Shaping a minibinder for an NlpC/P60 protein

How can a small helical protein cover oily side chains while also satisfying the polar groups around them? That is the problem posed by this site on an NlpC/P60 domain-containing protein from Alphaproteobacteria. Its helices, strands and loops present hydrophobic residues next to exposed backbone and charges of both signs.

The target sequence is: MTDAAAYVSALIGRPWDRTGLHCGALVQQVQRDLFGRSLPDVMREAPPCDAEGRLERYRVFAEHPAHGDWQQALRPTHGCLVLMRRRSGRPHEHVGVWLALDGGGVLHTDAPHGVVFDSLAQLALRGWLPTWFVPVR

The starting binder, 78 residues long, is: SSLRRLLRQLLEAAPDATEKDRDLVEKLRAAYDAGDKAAFREVLEAMRKRYEENPDENRELGRLFSQFDFVARRIERQ

The two are predicted to dock like this:
């Protein structure tokens, strides 16, 4: 059995990389390694833009083949996906995984800080608003 | 290792910190290099108390301390 706390400890501080360990890649790795779930690839470098040049990353998640395998929940549970947005941003601009460690938190990565495990309070201080997605049984 | 990466980040943030903050960061590094788990925890707790006393002024350091705290709790199990 993989010790989730030890697993997370080994990841914290690893740098964010647009073509490597970006938010989606981290989630794929965590779901595979801790939960035995295989997620399809997500946009790795640049999501499609609308005519105004705005990012459409959230549409990629909404249209992702794995989306039908997940449903929105009111509360986070261990291993659920966390889809995040800015207060005035488009839905689902960022993704992480909720883990029930040290009272619960979100494992995610972004430029400039790299991989972090944030409590909900710390996530809010970074300006992220989360929504929770759990596997469909 | 995660502690070494976090130490690098904290040391990079310290140039604008007070002499006391820099001293604590260097003590943390020294305890880590020596493998002194008790000293490492004591310094980390002192840093946590500084963040808790003035969280707005030390916001970035507070974020790093929480990551250190998570990792450090697992050192005690090794």
């Amino acid at each position: 059995m993989t010790d989730a706390a030890a697993y997370v400890s080994a990841l914290i501080g690893r740098p964010w990389d647009r073509t490597g360990l970006h938010c989606g890649a981290l989630v794929q790795q965590v779901q595979r390694d801790l939960f035995g779930r295989s997620l399809p690839d997500v946009m790795r470098e640049a999501p499609p833009c609308d005519a105004e040049g705005r990012l459409e990353r959230y549409r990629v998640f909404a249209e992702h083949p794995a989306h039908g395998d997940w449903q929105q929940a009111l509360r986070p549970t261990h291993g659920c996906l966390v889809l995040m947005r800015r207060r005035s941003g488009r839905p689902h601009e960022h993704v992480g995984v909720w883990l029930a460690l040290d009272g619960g938190g979100v494992l995610h990565t972004d430029a400039p800080h790299g991989v972090v495990f944030d409590s909900l309070a710390q996530l809010a201080l970074r300006g992220w608003l989360p929504t929770w997605f759990v596997p469909v049984r | 290792s995660s502690l070494r990466r976090l130490l690098r980040q904290l040391l990079e943030a310290a140039p604008d910190a007070t002499e006391k903050d820099r001293d604590l960061v260097e003590k943390l590094r020294a305890a880590y290099d020596a493998g002194d788990k008790a000293a490492f925890r004591e310094v980390l707790e002192a840093m946590r108390k500084r963040y808790e006393e003035n969280p707005d002024e030390n916001r970035e350091l507070g974020r790093l301390f929480s990551q250190f705290d998570f990792v450090a709790r697992r050192i005690e199990r090794q």

All structures and changes in binding described here are computational predictions, not experimental observations.

In the starting design, binder helix 1 hydrogen-bonds to the backbone of target Ser9, Ala10 and Ile12, while helix 4 lies across target Ile12, Leu101 and Phe117. Each candidate is made from, and compared with, the best design so far, called the current lead.

What happens when V71R puts an arginine into helix 4?

Result: Predicted binding is much weaker. Binder Val71 rests against target Ser9 and Ile12, and with arginine there is no reliable bound arrangement. A long, charged side chain probably suits the nonpolar Ile12 poorly.

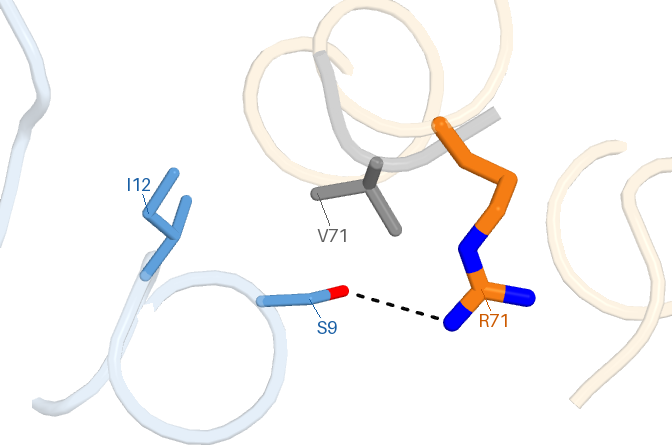
V71R beside target Ser9 and Ile12, with the old side chain in gray, the new one in orange and target residues in blue. Throughout, dashed lines are the polar contacts of just the one model drawn; only those that persist from model to model count as bonds in the text.

How does L10R, in helix 1, affect the starting design?

Result: Predicted affinity falls sharply. Binder Leu10 makes no lasting contact with the target, yet the candidate cannot be placed on it with confidence. The contacts do not explain this.

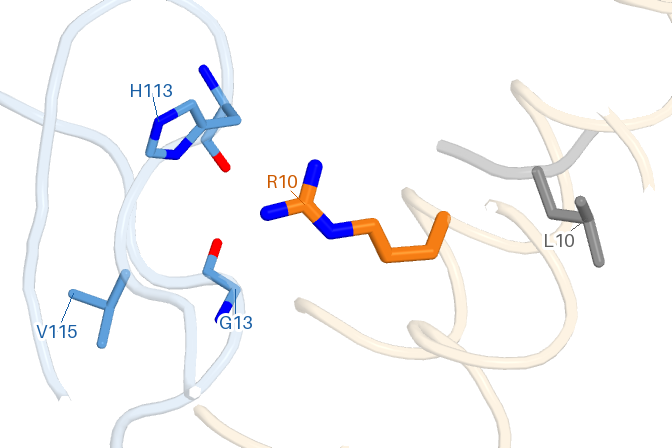
L10R overlaid on the earlier design's pose, with target Gly13, His113 and Val115.

What if V71G removes the side chain at binder position 71?

Result: This candidate is expected to be a far weaker binder. Its placement becomes uncertain, and glycine has nothing to replace valine's contact with target Ser9 and Ile12. Its flexible backbone may also loosen helix 4.

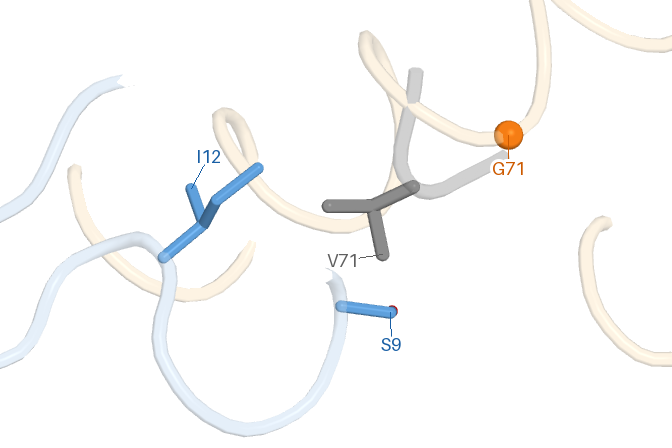
V71G with target Ser9 and Ile12.

What does a large aromatic ring do in helix 4, as in Q67W?

Result: The edit is expected to reduce affinity greatly. Binder Gln67 lies against target Val116 and Phe117 and hydrogen-bonds to the latter's backbone. The tryptophan version finds no convincing fit, perhaps because a rigid ring cannot approach this strand as a slender amide does.

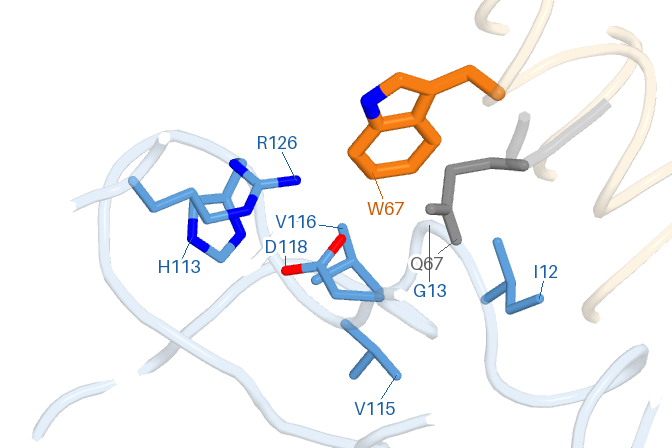
Q67W overlaid on the earlier design's pose, with target residues including Ile12, His113, Val115 and Val116.

Does R59K, which trades one positive side chain for another, matter?

Result: Predicted binding is far weaker. Binder Arg59, in helix 4, only grazes target Leu125, but with lysine the modelled complex is unreliable. So faint a contact does not account for so large a loss.

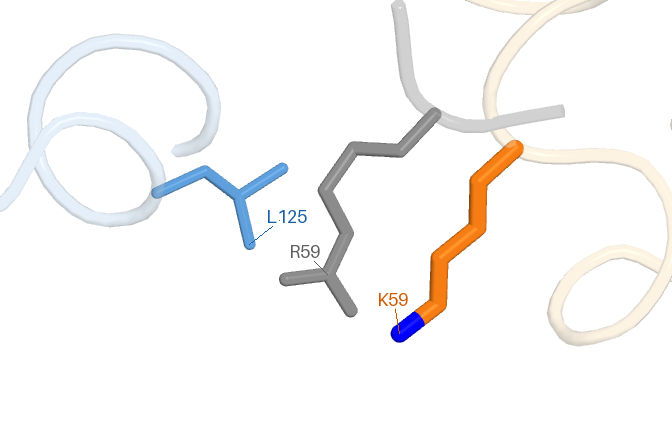
R59K overlaid on the earlier design's pose, with target Leu125.

What follows when S2T adds a methyl group near the start of helix 1?

Result: Predicted affinity falls. Binder Ser2 hydrogen-bonds to the backbone of target Ser9, Ala10 and Ile12. Threonine keeps the hydroxyl but gives no well-defined complex, which suggests that its branch hinders a close approach to that backbone.

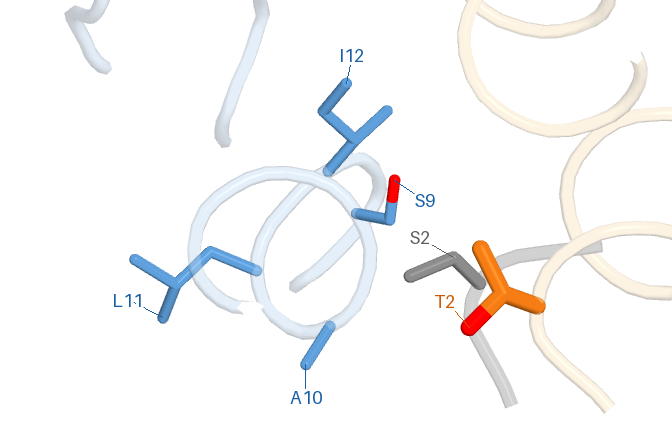
S2T with target Ser9, Ala10, Leu11 and Ile12.

How does the binder fare with R63T, a short neutral residue in helix 4?

Result: Predicted binding is stronger, and this candidate becomes the current lead. Binder Arg63 holds its positive charge near target Arg126, whereas Thr63 just brushes target Asp118, Gln122, Leu125 and Arg126. With so little new contact, relief of charge repulsion is the likely benefit.

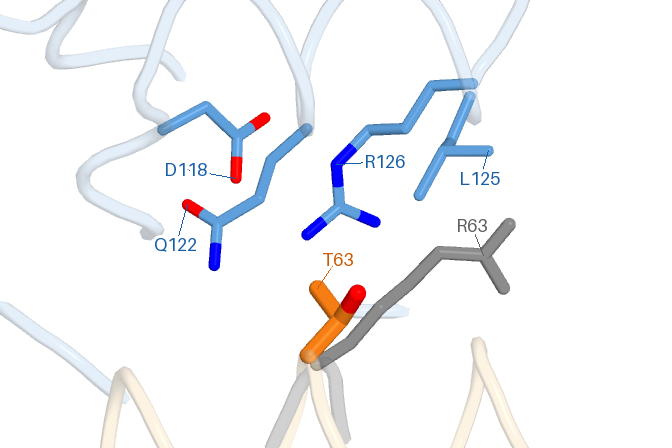
R63T with target Asp118, Gln122, Leu125 and Arg126.

What about a negative charge at binder position 71, with V71E?

Result: Predicted affinity drops steeply. Valine's packing against target Ser9 and Ile12 gives way to an uncertain binding mode. Together with the arginine and glycine versions, this points to a need for nonpolar bulk here, since burying either charge means stripping away its water.

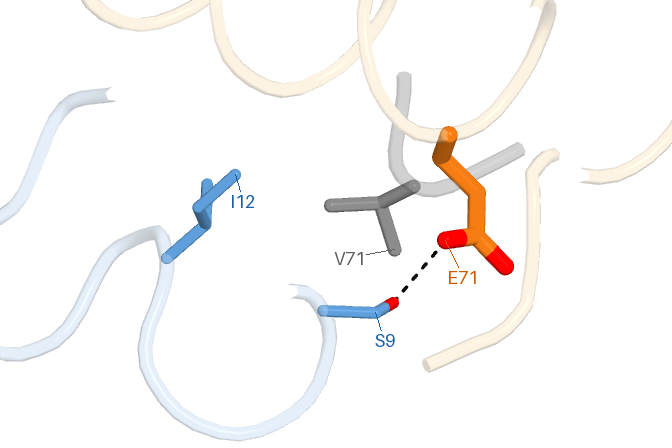
V71E with target Ser9 and Ile12.

What does L10R do now that the binder carries Thr63?

Result: It is expected to enhance affinity greatly, and it joins R63T in the current lead. Neither leucine nor arginine at this position holds a steady contact with the target, but the interface shifts. Binder Ser2 now packs against target Ser9, and binder Arg5 and Gln9 gain hydrogen bonds to the backbone of target Ser9 and Gly13, respectively. Binder Phe70 loses touch with target Ile12.

The effect seems indirect, perhaps a reseating of helix 1. The earlier L10R candidate differs only at position 63, so an edit's outcome can depend on a residue in another helix.

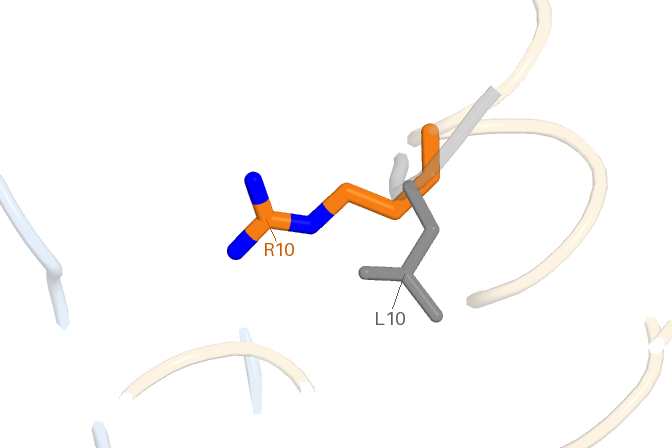
L10R with the old binder overlaid on the new pose and no target residue near enough to draw.

What comes of exchanging a charge for a ring in helix 4, with R74Y?

Result: Predicted binding is about the same, so the current lead stays. Binder Arg74 packs against target Ala5 and forms a salt bridge with target Asp102, while tyrosine keeps only the packing. Other changes may compensate: binder Tyr51 gains a hydrogen bond to the backbone of target Arg126, and binder Phe70 regains target Ile12.

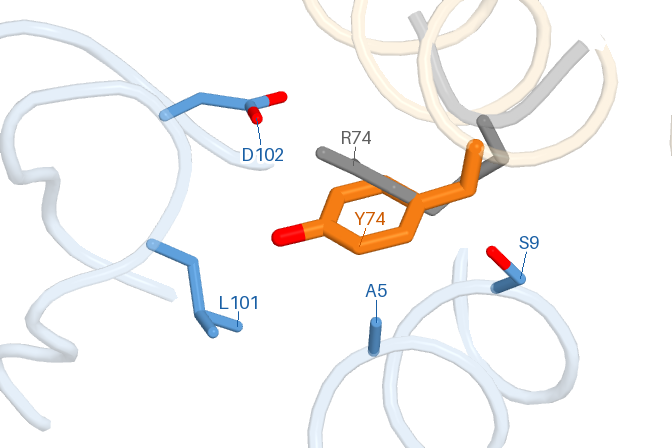
R74Y with target Ala5, Ser9, Leu101 and Asp102.

What if F70E and R74Y are made together?

Result: The candidate is expected to be a much weaker binder. Binder Phe70 nestles among target Val8, Ser9, Leu101 and Phe117, and binder Arg74 pairs with target Asp102. With both replaced, no dependable complex emerges. Since R74Y alone changes little, the likely cause is F70E, which offers a carboxylate to a largely hydrophobic patch.

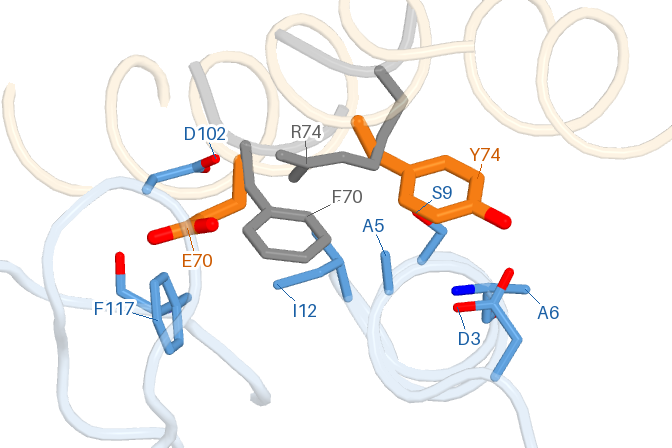
F70E and R74Y overlaid on the earlier design's pose, with target residues including Ala5, Ser9, Asp102 and Phe117.

How do E52V in helix 3 and V71L in helix 4 perform as a pair?

Result: Predicted affinity rises, and both edits enter the current lead. Binder Val71 by now touches only target Ile12, whereas leucine reaches target Ser9 as well. Binder Glu52 lies against target Leu125, which valine scarcely reaches. Elsewhere, binder Phe70 recovers target Ile12, and binder Ser66 loses its packing against target Val116.

A longer nonpolar residue at binder position 71 plausibly fills the space better, but neither edit is tested alone, so the credit cannot be assigned.

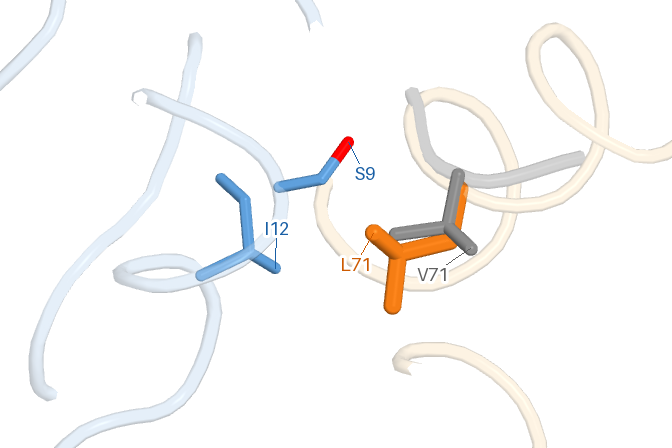
V71L with target Ser9 and Ile12.

What is the effect of G62A, which adds a methyl group to helix 4?

Result: Predicted binding is much weaker. Binder Gly62 makes only glancing contact with target Arg126, and the alanine version has no clear placement. Alanine usually favors a helix, so crowding is one possibility, but the contacts leave the cause open.

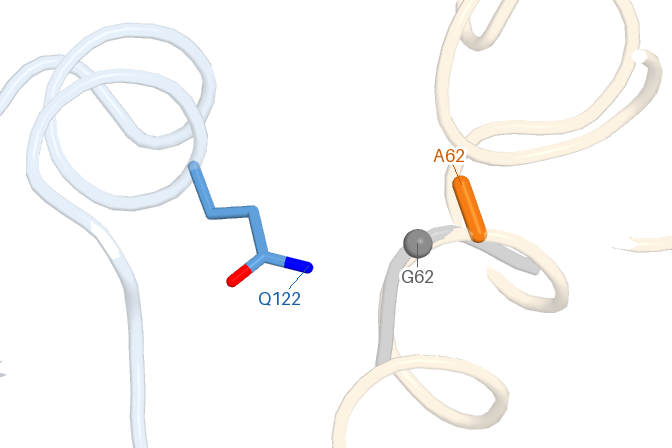
G62A with target Gln122.

How does a neutral amide serve at binder position 74, with R74Q?

Result: The edit is expected to reduce affinity substantially. Glutamine hydrogen-bonds to target Asp102, giving up arginine's salt bridge there and its packing against target Ala5. Binder Arg77 takes up a salt bridge with target Asp102 and binder Arg10 bonds to the backbone of target Ile12, but binder Ser2 and Arg5 lose their hold on target Ser9.

Tyrosine also gives up the salt bridge, at no evident cost in an earlier lead. The lost contacts with target Ala5 and Ser9 are therefore a likelier explanation than charge alone.

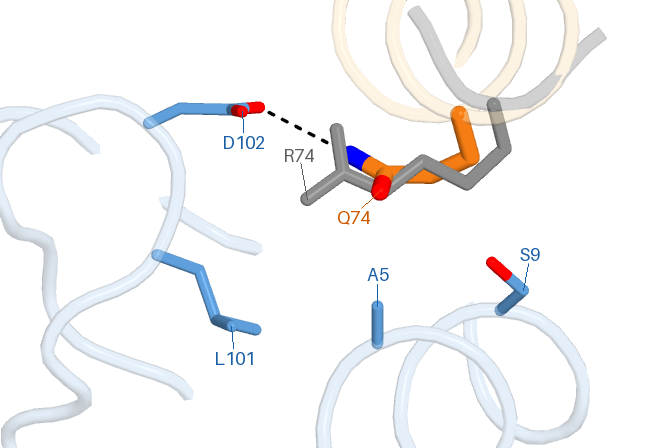
R74Q with target Ala5, Ser9, Leu101 and Asp102.

What happens when E53A removes a charge from helix 3?

Result: Predicted affinity is essentially unchanged, and the edit is not kept. Neither binder Glu53 nor its replacement engages the target consistently, which fits the outcome.

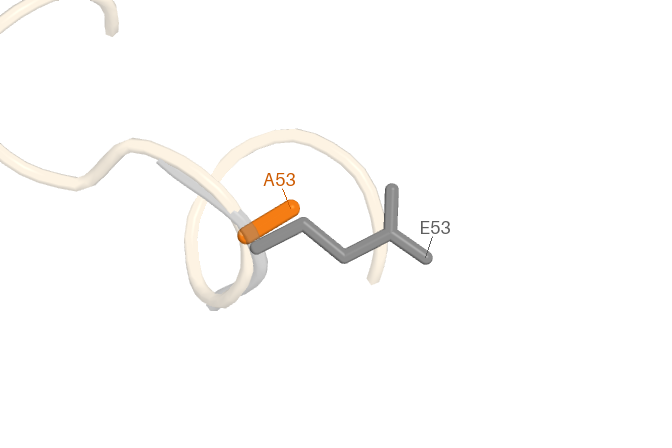
E53A, with no target residue near enough to draw.

And when Q9E adds a charge to helix 1?

Result: Predicted binding stays about level, and the current lead is retained. Binder Gln9 hydrogen-bonds to the backbone of target Gly13, while glutamate makes no persistent contact. That bond appears to contribute little.

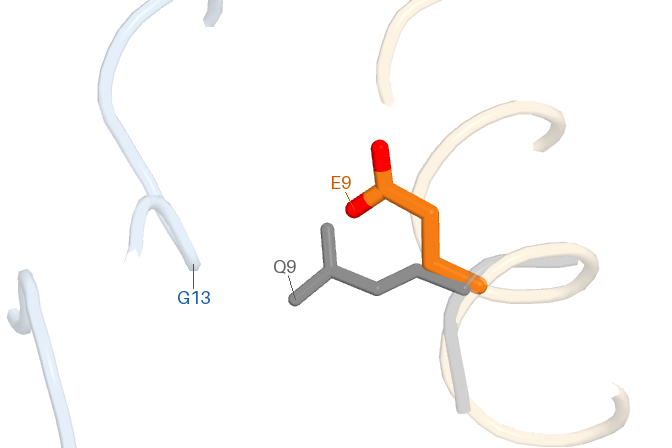
Q9E with target Gly13.

What do the larger side chains of T63Y and S66R do in helix 4?

Result: A far weaker binder is expected. In the current lead, binder Thr63 rests on target His113 and hydrogen-bonds to target Arg126, while binder Ser66 bonds to target Asp118 and the backbone of target Phe117. The candidate has no trustworthy bound position. Added bulk may disrupt this close polar network, though either edit could be responsible.

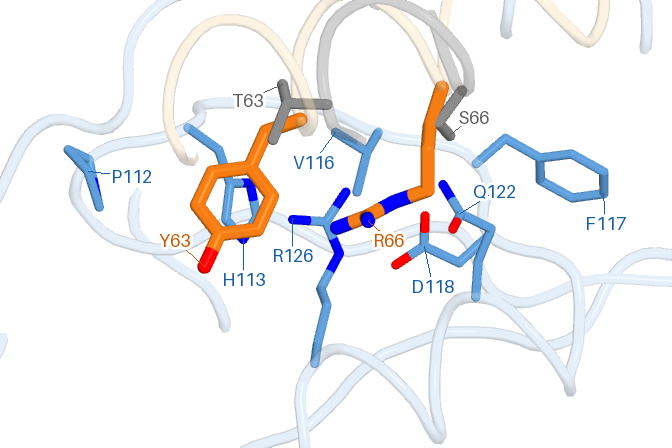
T63Y and S66R overlaid on the earlier design's pose, with target residues including His113, Phe117, Asp118 and Arg126.

How do G62A and R74Q behave in combination?

Result: Predicted affinity falls a long way, as it does with each alone. Binder Ala62 skims target Arg126 just as glycine does. Binder Gln74 only brushes target Ala5, Ser9 and Asp102, in place of arginine's packing and salt bridge, and binder Ser2 and Arg5 again let go of target Ser9. New contacts from binder Arg10, Ser66 and Arg77 to target Ile12, Val116 and Asp102, respectively, apparently fail to compensate.

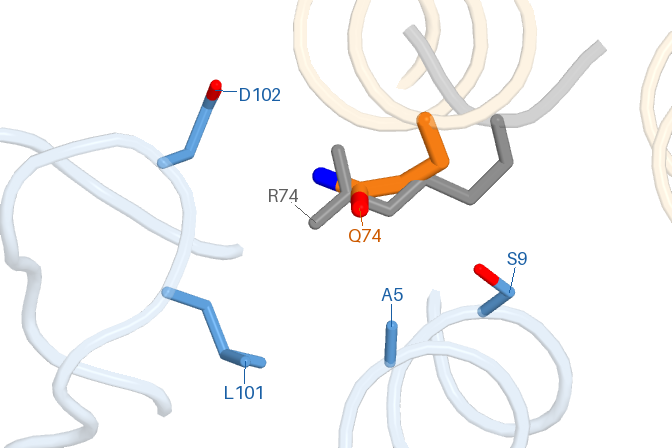
R74Q with target Ala5, Ser9, Leu101 and Asp102.

The best design overall carries L10R, E52V, R63T and V71L. Its predicted binding is far stronger than that of the starting design, and its interface is modelled with confidence.

Its sequence is: SSLRRLLRQRLEAAPDATEKDRDLVEKLRAAYDAGDKAAFREVLEAMRKRYVENPDENRELGTLFSQFDFLARRIERQ

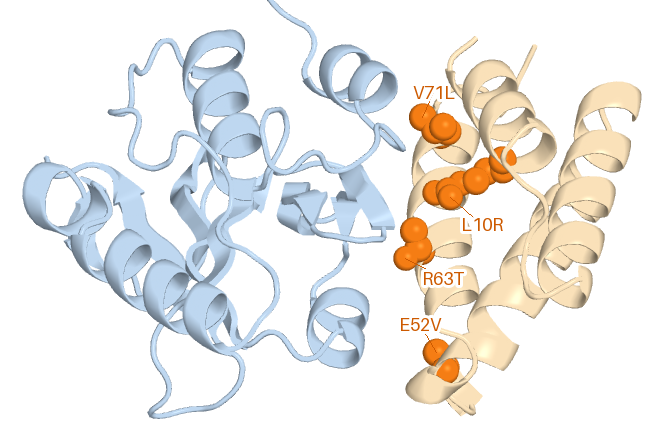
The whole final complex, with the target in pale blue, the binder in pale orange and side chains that differ from the start as orange spheres.

What does this target want from a binder? The predictions favor a hydrophobic center on helix 4, with binder Phe70 covering target Val8, Ser9, Ile12, Leu101 and Phe117, and an aliphatic residue beside it at position 71. Leucine there, paired with binder Val52, does best among those tried.

Around that center, they favor modestly sized polar side chains: binder Thr63 near target Arg126, binder Ser66 by target Asp118, and binder Gln67 along the backbone of target His113 and Val115. Binder Arg73 and Arg74 pair with target Asp102, although at position 74 a side chain that packs against target Ala5 may matter more than charge. Binder Tyr51 covers target Leu125, and binder Ser2 and Arg5 hold helix 1 to the backbone around target Ser9. Binder Arg10 seems to help indirectly once Thr63 is present.

In the binder, the predictions argue against charge in the hydrophobic center, glycine at 71, glutamine at 74, tryptophan at 67, a positive charge at 63, and enlarging 63 and 66 together. Even the mild-looking S2T, R59K and G62A are expected to reduce affinity, so each edit is best judged in the design that will carry it.